A phenylalanine on a beta strand, flanked by a helix, marks the site on this target, a DUF695 domain-containing protein from Flavobacteriales. The binder is a nanobody, numbered sequentially along its chain. All structures and binding outcomes here come from computation, and none has been measured.

Target: MGLLSFFKSNKEDLDWDTIRSTEGVYPPNSITILMTETETGKPATGWLDLAYKDYPYKKYCPYNLQFSVEIDDSGSEELDMGTIEDYFKDLLKKECVVHVVARVATDFGMIMDMYIDNPEFAQATLMDLNEKEDKWIEFGCGFKYDPKWKEYRRIASLVG

Starting nanobody: QVQLQESGGGLVQAGGSLRLSCAASGRTRSIKVMGWFRQAPGKEREFVAAISLNGGSTKYVDSVKGRFTISRDNSKNTVYLEMNSLKPEDTAVYYCGAGFWWGSGYLGVYSFFYWGQGTQVTVSS

Folding the sequences together gives this model.
Amino acid sequence: MGLLSFFKSNKEDLDWDTIRSTEGVYPPNSITILMTETETGKPATGWLDLAYKDYPYKKYCPYNLQFSVEIDDSGSEELDMGTIEDYFKDLLKKECVVHVVARVATDFGMIMDMYIDNPEFAQATLMDLNEKEDKWIEFGCGFKYDPKWKEYRRIASLVG
Amino acid sequence: QVQLQESGGGLVQAGGSLRLSCAASGRTRSIKVMGWFRQAPGKEREFVAAISLNGGSTKYVDSVKGRFTISRDNSKNTVYLEMNSLKPEDTAVYYCGAGFWWGSGYLGVYSFFYWGQGTQVTVSS
């Protein structure tokens, strides 16, 4: 069983357009606690998804997006971190494969790391969002070309 | 709704100097980083230098370190690229870019959401 599968995978070219449309592109979650500090030394806690440790399709999702989102404490319960994460995830999933791999709570709000396959759609979408007069959320976002998921490994090295 | 306007390009001899300027206008509150990219004929747009608008941290591509200096005007969203000891390989169209977040590993083209129209720099031998 395993030996035959090994030989077959060495000879196959997998078509990303086919793979990305299957349910298998999103592994079942395996969340662990992440305890770290911001660049200013303040405590930051959150989670890392260990389902991605041996994820086989990393090279097809080579862009790491890091979000910095401000959350006003005077807001309602609808503005929690999970609601904000779902908002950006659903927005980008219209044309991207989106892997939210880590999220931490900070003194100003949250930081969230994603890996995606379609940086042009993501950039255009976030640019459009930022230009809306009535945008409900203040965010920053940076893109890193990271086909070997080095940033994921760095974050994972922080898990005890 | 951010506009970037470059100026200062031109023709110089090798060893010469130029100063590029980029002024941002419009809804600039969200801008956290500004920088310079360049594109020579037949090549991809290449990162040159960037500066954080909050803390003033800078980053340069190795080929220009010690020759180019990026700086900012504290009272305005204007950045400058002082280019010294110019070489023919510095010949390119130079583009100003602006983005929403500073991270030293996050300075690729997709992190820059607004772009100027470019200014030509030509270094003759």
């Amino acid at each position: 069983m395993g030996l035959l599968s090994f030989f077959k995978s060495n000879k196959e070219d997998l078509d990303w357009d086919t793979i990305r449309s299957t349910e298998g592109v999103y592994p079942p979650n395996s969340i662990t606690i992440l305890m770290t500090e911001t660049e200013t030394g303040k405590p930051a806690t959150g989670w890392l998804d260990l389902a991605y440790k041996d994820y086989p399709y990393k090279k097809y999702c080579p862009y790491n997006l890091q979000f910095s989102v401000e959350i006003d404490d005077s807001g309602s319960e609808e503005l929690d971190m999970g609601t904000i994460e779902d908002y950006f995830k659903d927005l980008l999933k219209k044309e991207c494969v989106v892997h939210v791999v880590a999220r931490v709570a900070t003194d100003f709000g949250m930081i969230m790391d994603m890996y995606i396959d379609n940086p042009e759609f993501a950039q255009a979408t976030l640019m459009d969002l930022n230009e809306k007069e009535d945008k409900w959320i203040e965010f920053g976002c940076g893109f890193k070309y990271d086909p070997k998921w080095k940033e994921y490994r760095r974050i994972a090295s922080l898990v005890g | 709704q951010v506009q970037l306007q470059e100026s200062g390009g031109g023709l110089v001899q090798a060893g010469g100097s130029l100063r590029l300027s980029c002024a941002a206008s419009g809804r600039t509150r969200s801008i956290k980083v500004m920088g310079w990219f360049r594109q020579a004929p037949g090549k991809e747009r290449e990162f040159v230098a960037a500066i954080s608008l909050n803390g003033g941290s800078t980053k340069y591509v190795d080929s220009v370190k010690g020759r180019f200096t990026i700086s900012r005007d504290n009272s305005k969203n204007t950045v400058y690229l002082e280019m010294n000891s110019l070489k023919p390989e510095d010949t390119a169209v130079y583009y100003c870019g602006a983005g929403f977040w500073w991270g030293s590993g996050y300075l690729g083209v997709y992190s820059f959401f607004y772009w100027g129209q470019g200014t030509q720099v030509t270094v003759s031998s």

Each step edits the incumbent, the best design so far. Edited residues are the binder's and lie in CDR3 unless noted; the residues they contact are the target's.

## Step 1

Q: Tyr106 hydrogen-bonds to Asn64 and lies against Gln66 and Gly142 through Lys144, while Phe112's backbone bonds to Gln123. What follows from proline in place of Tyr106 and tyrosine in place of Phe112?

A: A predicted loss. Tyr112 keeps the backbone bond, but Pro106 makes no lasting contact, probably leaving the strands uncovered.

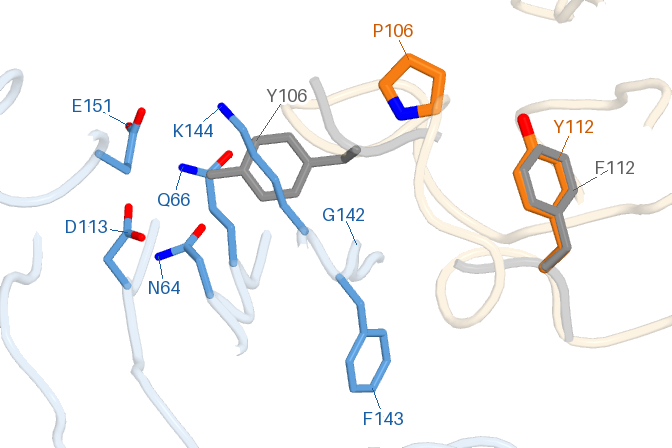
Pro106 and Tyr112 edits near target Asn64, Gln66 and Phe143, with old side chains gray, new ones orange and the target blue. Here and below, any dashes link polar atoms that lie close in one sampled model; some don't hold up in repeat predictions, and the text doesn't count them.

## Step 2

Q: Phe100 touches Asn130; Phe113 contacts Gln123, Leu126, Met127 and Phe143. How do serine in place of Phe100 and tyrosine in place of Phe113 fare?

A: Predicted affinity holds level, and the incumbent stays. Ser100 grazes Gly140 and Cys141. Tyr113 trades Phe143 for Asn130 but still covers the helix, which may suffice.

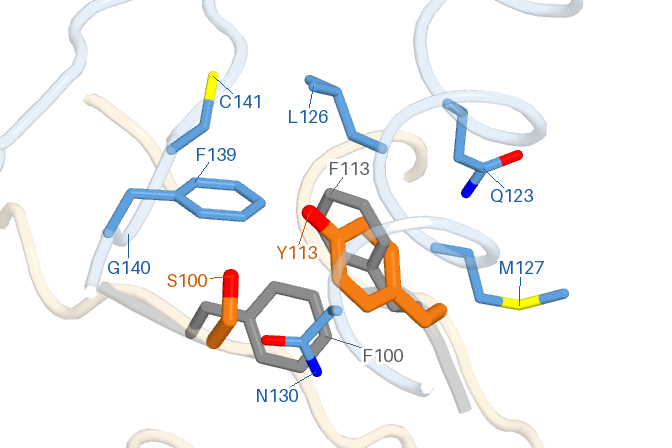
Ser100 and Tyr113 edits near target Leu126, Met127 and Asn130.

## Step 3

Q: Arg27, in CDR1, bonds to Glu131's backbone, and Val109 brushes Gln123. What about lysine in place of Arg27 and threonine in place of Val109?

A: The pair scores alongside the incumbent and is dropped. Lys27 bonds to the backbones of Asn130 and Lys132, apparently an even exchange, and Thr109 remains peripheral.

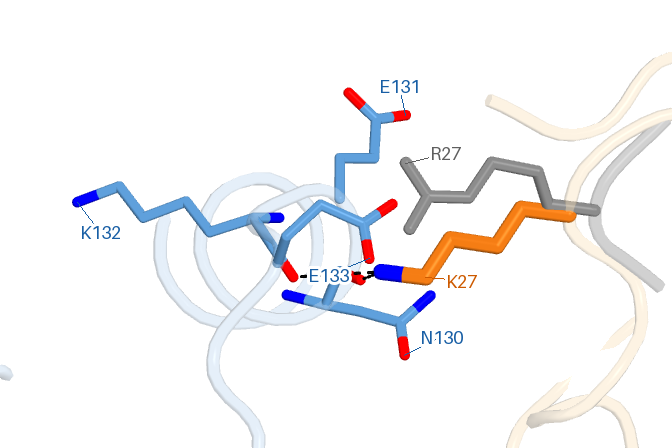
The Lys27 edit near target Asn130, Glu131 and Lys132.

## Step 4

Q: Gly105 and Gly108 skim Phe143, and Gly105 also Lys144. What happens with aspartate in place of each?

A: This is expected to help and becomes the incumbent. Asp108 rests on Phe143 and bonds to it backbone to backbone, while Asp105 only grazes Lys144. Replacing flexible glycines may steady the loop, though neither edit is tested alone.

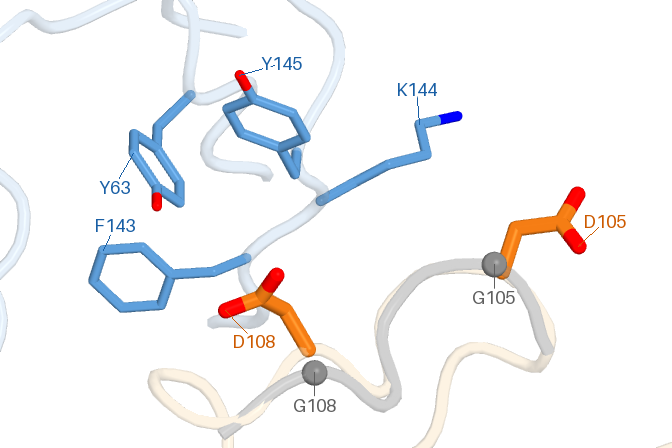
Asp105 and Asp108 edits near target Phe143 and Lys144.

## Step 5

Q: Tyr106 now bonds to Gln66 as well as Asn64. Tyr110 contacts Tyr63, Pro119, Glu120, Gln123 and Phe143. Consider histidine in place of Tyr106 and alanine in place of Tyr110: what results?

A: A large predicted loss. His106 keeps the Asn64 bond but not the Gln66 bond. Ala110 gives up Tyr63, Pro119 and Glu120, probably underfilling the space between strand and helix.

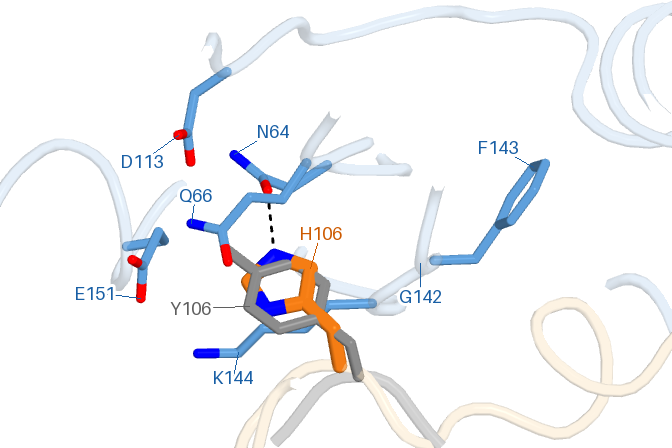
The His106 edit near target Asn64, Gln66 and Lys144.

## Step 6

Q: Tyr110 and Phe113 both lean on the helix around Gln123. What about serine in place of Tyr110 and isoleucine in place of Phe113?

A: Predicted affinity is far lower. The binder shifts, Ser110 touches only Phe7, and Ile113 loses Leu126 and Cys141. The two rings likely held the loop in position.

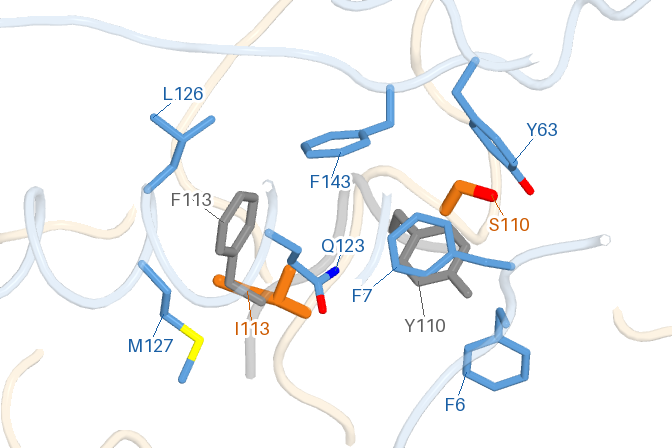
Ser110 and Ile113 edits near target Phe7, Gln123 and Met127.

## Step 7

Q: Tyr106 covers the strands, and Tyr110 reaches Tyr63 and Pro119. How do arginine in place of Tyr106 and glutamine in place of Tyr110 compare?

A: They score far below the incumbent. Arg106 forms a salt bridge with target Asp113, but Gln110 packs against Phe143 alone. Polar contacts seem a poor substitute for ring packing.

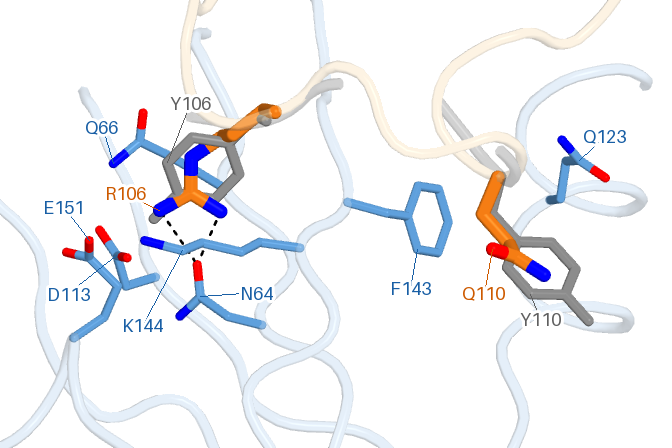
Arg106 and Gln110 edits near target Asp113, Gln123 and Phe143.

## Step 8

Q: Asp108 rests on Phe143, and Phe113 on Leu126 and Met127. What comes of tryptophan in place of Asp108 and glutamine in place of Phe113?

A: The pair is predicted to destabilize the complex greatly. No reliable pose emerges, so crowding at 108 and lost hydrophobic packing at 113 are only guesses.

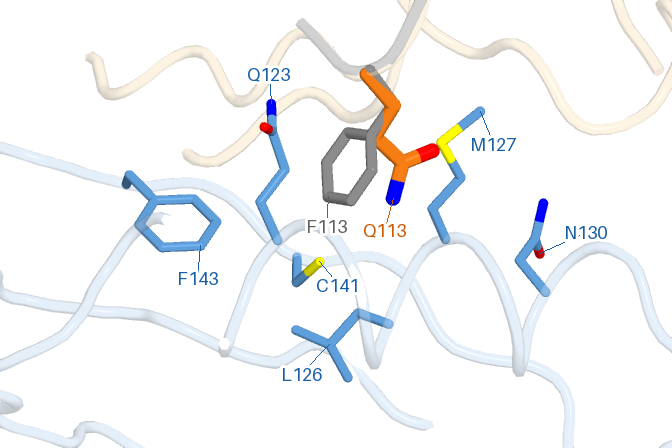
The Gln113 edit, overlaid on the earlier pose, near target Leu126 and Met127.

## Step 9

Q: Leu107 brushes Phe143, whose backbone bonds to Ser111. What about phenylalanine in place of Leu107 and aspartate in place of Ser111?

A: This is expected to hurt badly. Asp111 keeps the bond, but Phe107 finds no steady partner and binder Tyr106 loses its Asn64 bond and its packing on Asn64 and Gln66, suggesting a distorted loop.

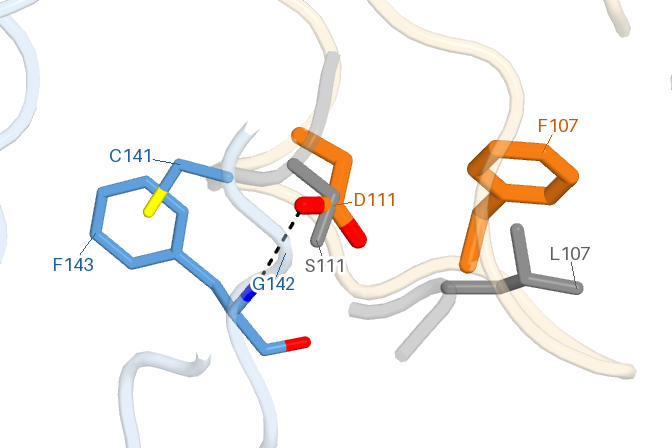
Phe107 and Asp111 edits near target Gly142 and Phe143.

## Step 10

Q: Asp108 bonds to Phe143's backbone, and Tyr110 spans Tyr63 to Glu120. How do isoleucine in place of Asp108 and leucine in place of Tyr110 fare?

A: Predicted affinity falls sharply. Ile108 touches Phe143 and Lys144 without the backbone bond, and Leu110 loses packing on Glu120 and Gln123. Hydrophobicity alone appears insufficient.

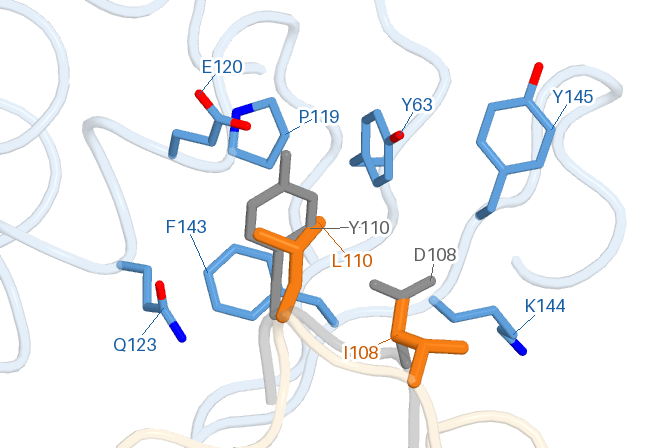
Ile108 and Leu110 edits near target Tyr63, Pro119 and Phe143.

## Step 11

Q: Phe100 touches Asn130, and Tyr106 bonds to Asn64 and Gln66. What follows from methionine in place of Phe100 and phenylalanine in place of Tyr106?

A: Little predicted change, so the incumbent stays. Met100 adds Phe139. Phe106 loses the hydrogen bonds yet keeps the packing, suggesting the ring matters more than the hydroxyl.

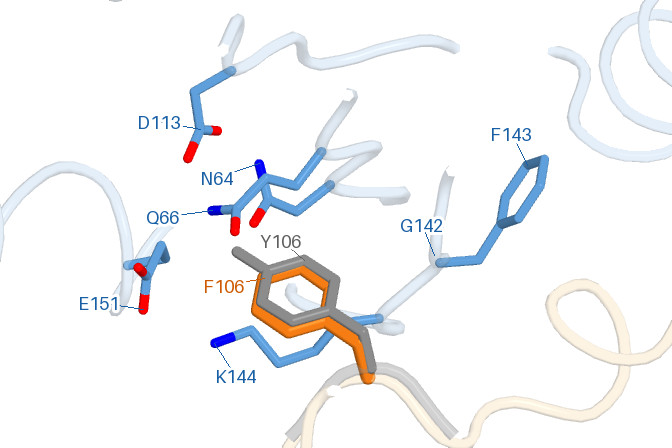
The Phe106 edit near target Asn64, Gln66 and Phe143.

## Step 12

Q: Asp108 bonds to the strand, and Phe113 covers the helix. What about proline in place of Asp108 and asparagine in place of Phe113?

A: A large predicted loss, with no dependable pose. Proline lacks a backbone NH and asparagine is small and polar, so either could be responsible.

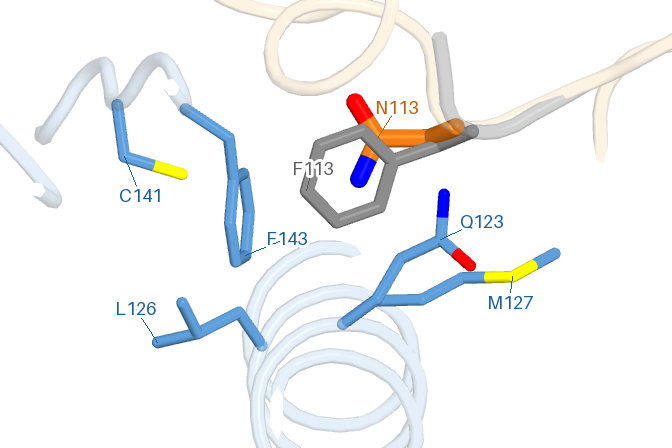
The Asn113 edit, overlaid on the earlier pose, near target Leu126 and Met127.

## Step 13

Q: Ser111 bonds to Phe143's backbone; Tyr114 lies on Met127 and bonds to Glu131. What results from aspartate in place of Ser111 and lysine in place of Tyr114?

A: The variant scores far below the incumbent. Its pose is too uncertain for contacts to explain why.

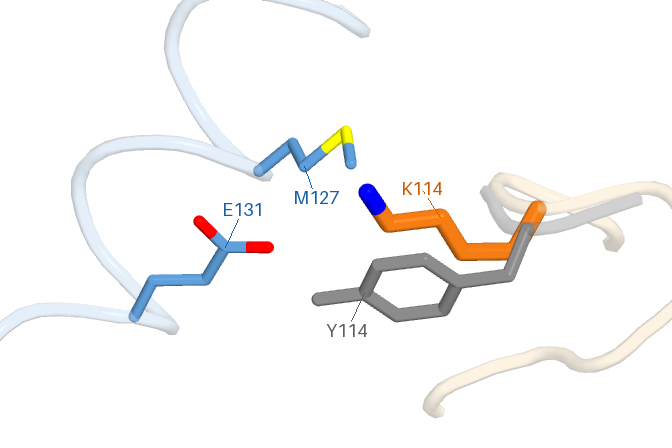
The Lys114 edit, overlaid on the earlier pose, near target Met127 and Glu131.

## Step 14

Q: Asp108 and Ser111 both bond to Phe143's backbone. What happens with valine in place of Asp108 and isoleucine in place of Ser111?

A: These are expected to hurt greatly, and the binder finds no clear placement. Branched, nonpolar side chains may fit poorly so close to the strand.

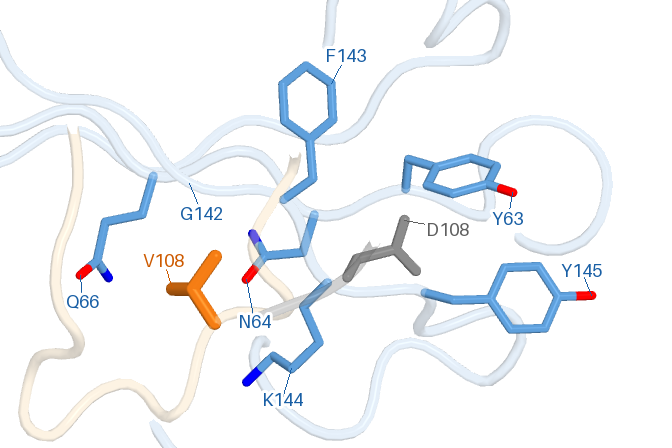
The Val108 edit, overlaid on the earlier pose, near target Phe143 and Lys144.

## Step 15

Q: Tyr106 lies across the strands, and Ser111 bonds to Phe143. How do arginine in place of Tyr106 and aspartate in place of Ser111 fare together?

A: Predicted affinity is lower. Asp111 keeps its bond, and Arg106 forms salt bridges with target Asp113 and Glu151. Lost ring packing and repulsion from nearby Lys144 may outweigh them.

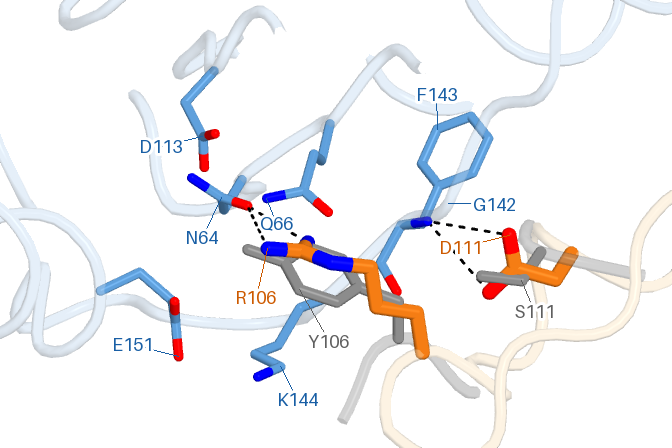
Arg106 and Asp111 edits near target Asp113, Lys144 and Glu151.

## Step 16

Q: Phe100 touches Asn130; Trp101 covers Gln66, Ser68 and Gly140 through Gly142. What about leucine in place of Phe100 and tyrosine in place of Trp101?

A: A predicted gain, making this the incumbent. Leu100 adds Phe139, and Tyr101 keeps the packing while bonding to Gln66. That bond may contribute, since Met100 also reached Phe139 without a gain, but neither edit is isolated.

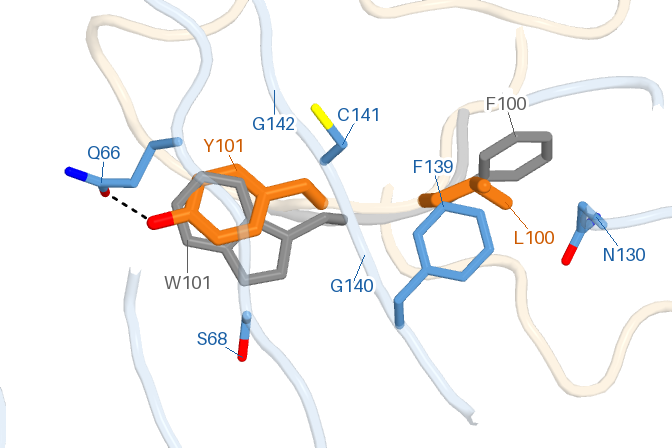
Leu100 and Tyr101 edits near target Gln66, Asn130 and Phe139.

## Step 17

Q: Asp105 skims Phe143 and Lys144, while Tyr110 sits between Tyr63 and the helix. What follows from arginine in place of Asp105 and glutamate in place of Tyr110?

A: The pair is predicted to destabilize the complex. Arg105 gains a salt bridge with Glu151 but approaches the like-charged Arg154. Glu110 loses Pro119, Glu120 and Gln123, a likely cost.

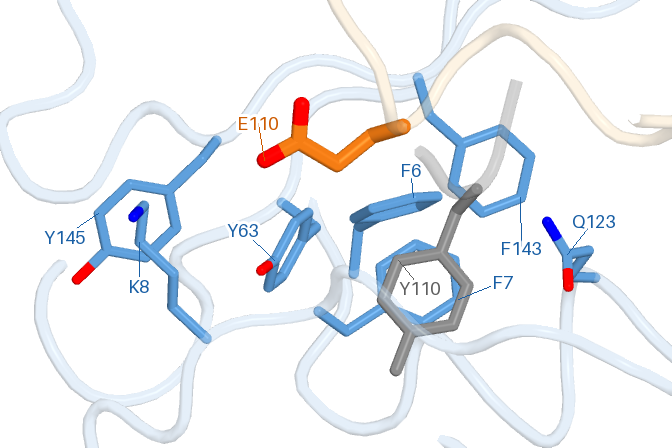
The Glu110 edit near target Phe7, Tyr63 and Phe143.

## What the target wants

The best design comes from step 16 and carries Leu100, Tyr101, Asp105 and Asp108. It scores far above the start, with a confidently predicted interface.

Final nanobody: QVQLQESGGGLVQAGGSLRLSCAASGRTRSIKVMGWFRQAPGKEREFVAAISLNGGSTKYVDSVKGRFTISRDNSKNTVYLEMNSLKPEDTAVYYCGAGLYWGSDYLDVYSFFYWGQGTQVTVSS

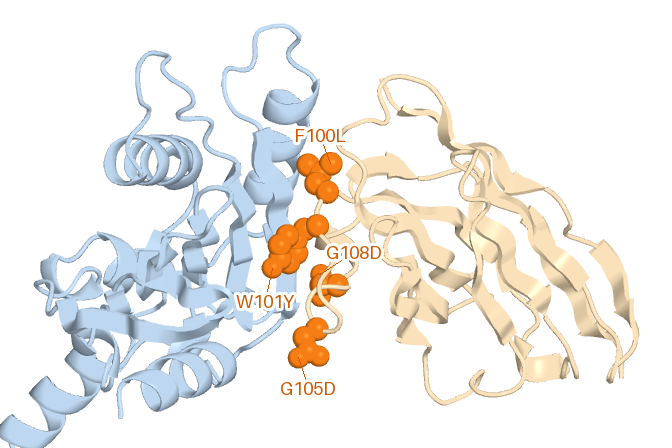
The final complex, with the target pale blue, the binder pale orange and changed side chains as orange spheres.

The predictions favor an aromatic CDR3 spread around target Phe143. On the binder, that means tyrosine at 101 and tyrosine or phenylalanine at 106 over the strands, tyrosine at 110 between strand and helix, and phenylalanine or tyrosine at 113 against Leu126 and Met127. Small polar Asp108 and Ser111 suit the spots beside Phe143, and Tyr114 is worth keeping at Met127 and Glu131. Position 100 appears tolerant.

Because edits come in pairs, individual effects remain inferences. Still, the predictions argue against removing the rings at 106, 110 or 113, even for a salt bridge, and against nonpolar residues at 108 or aspartate or isoleucine at 111.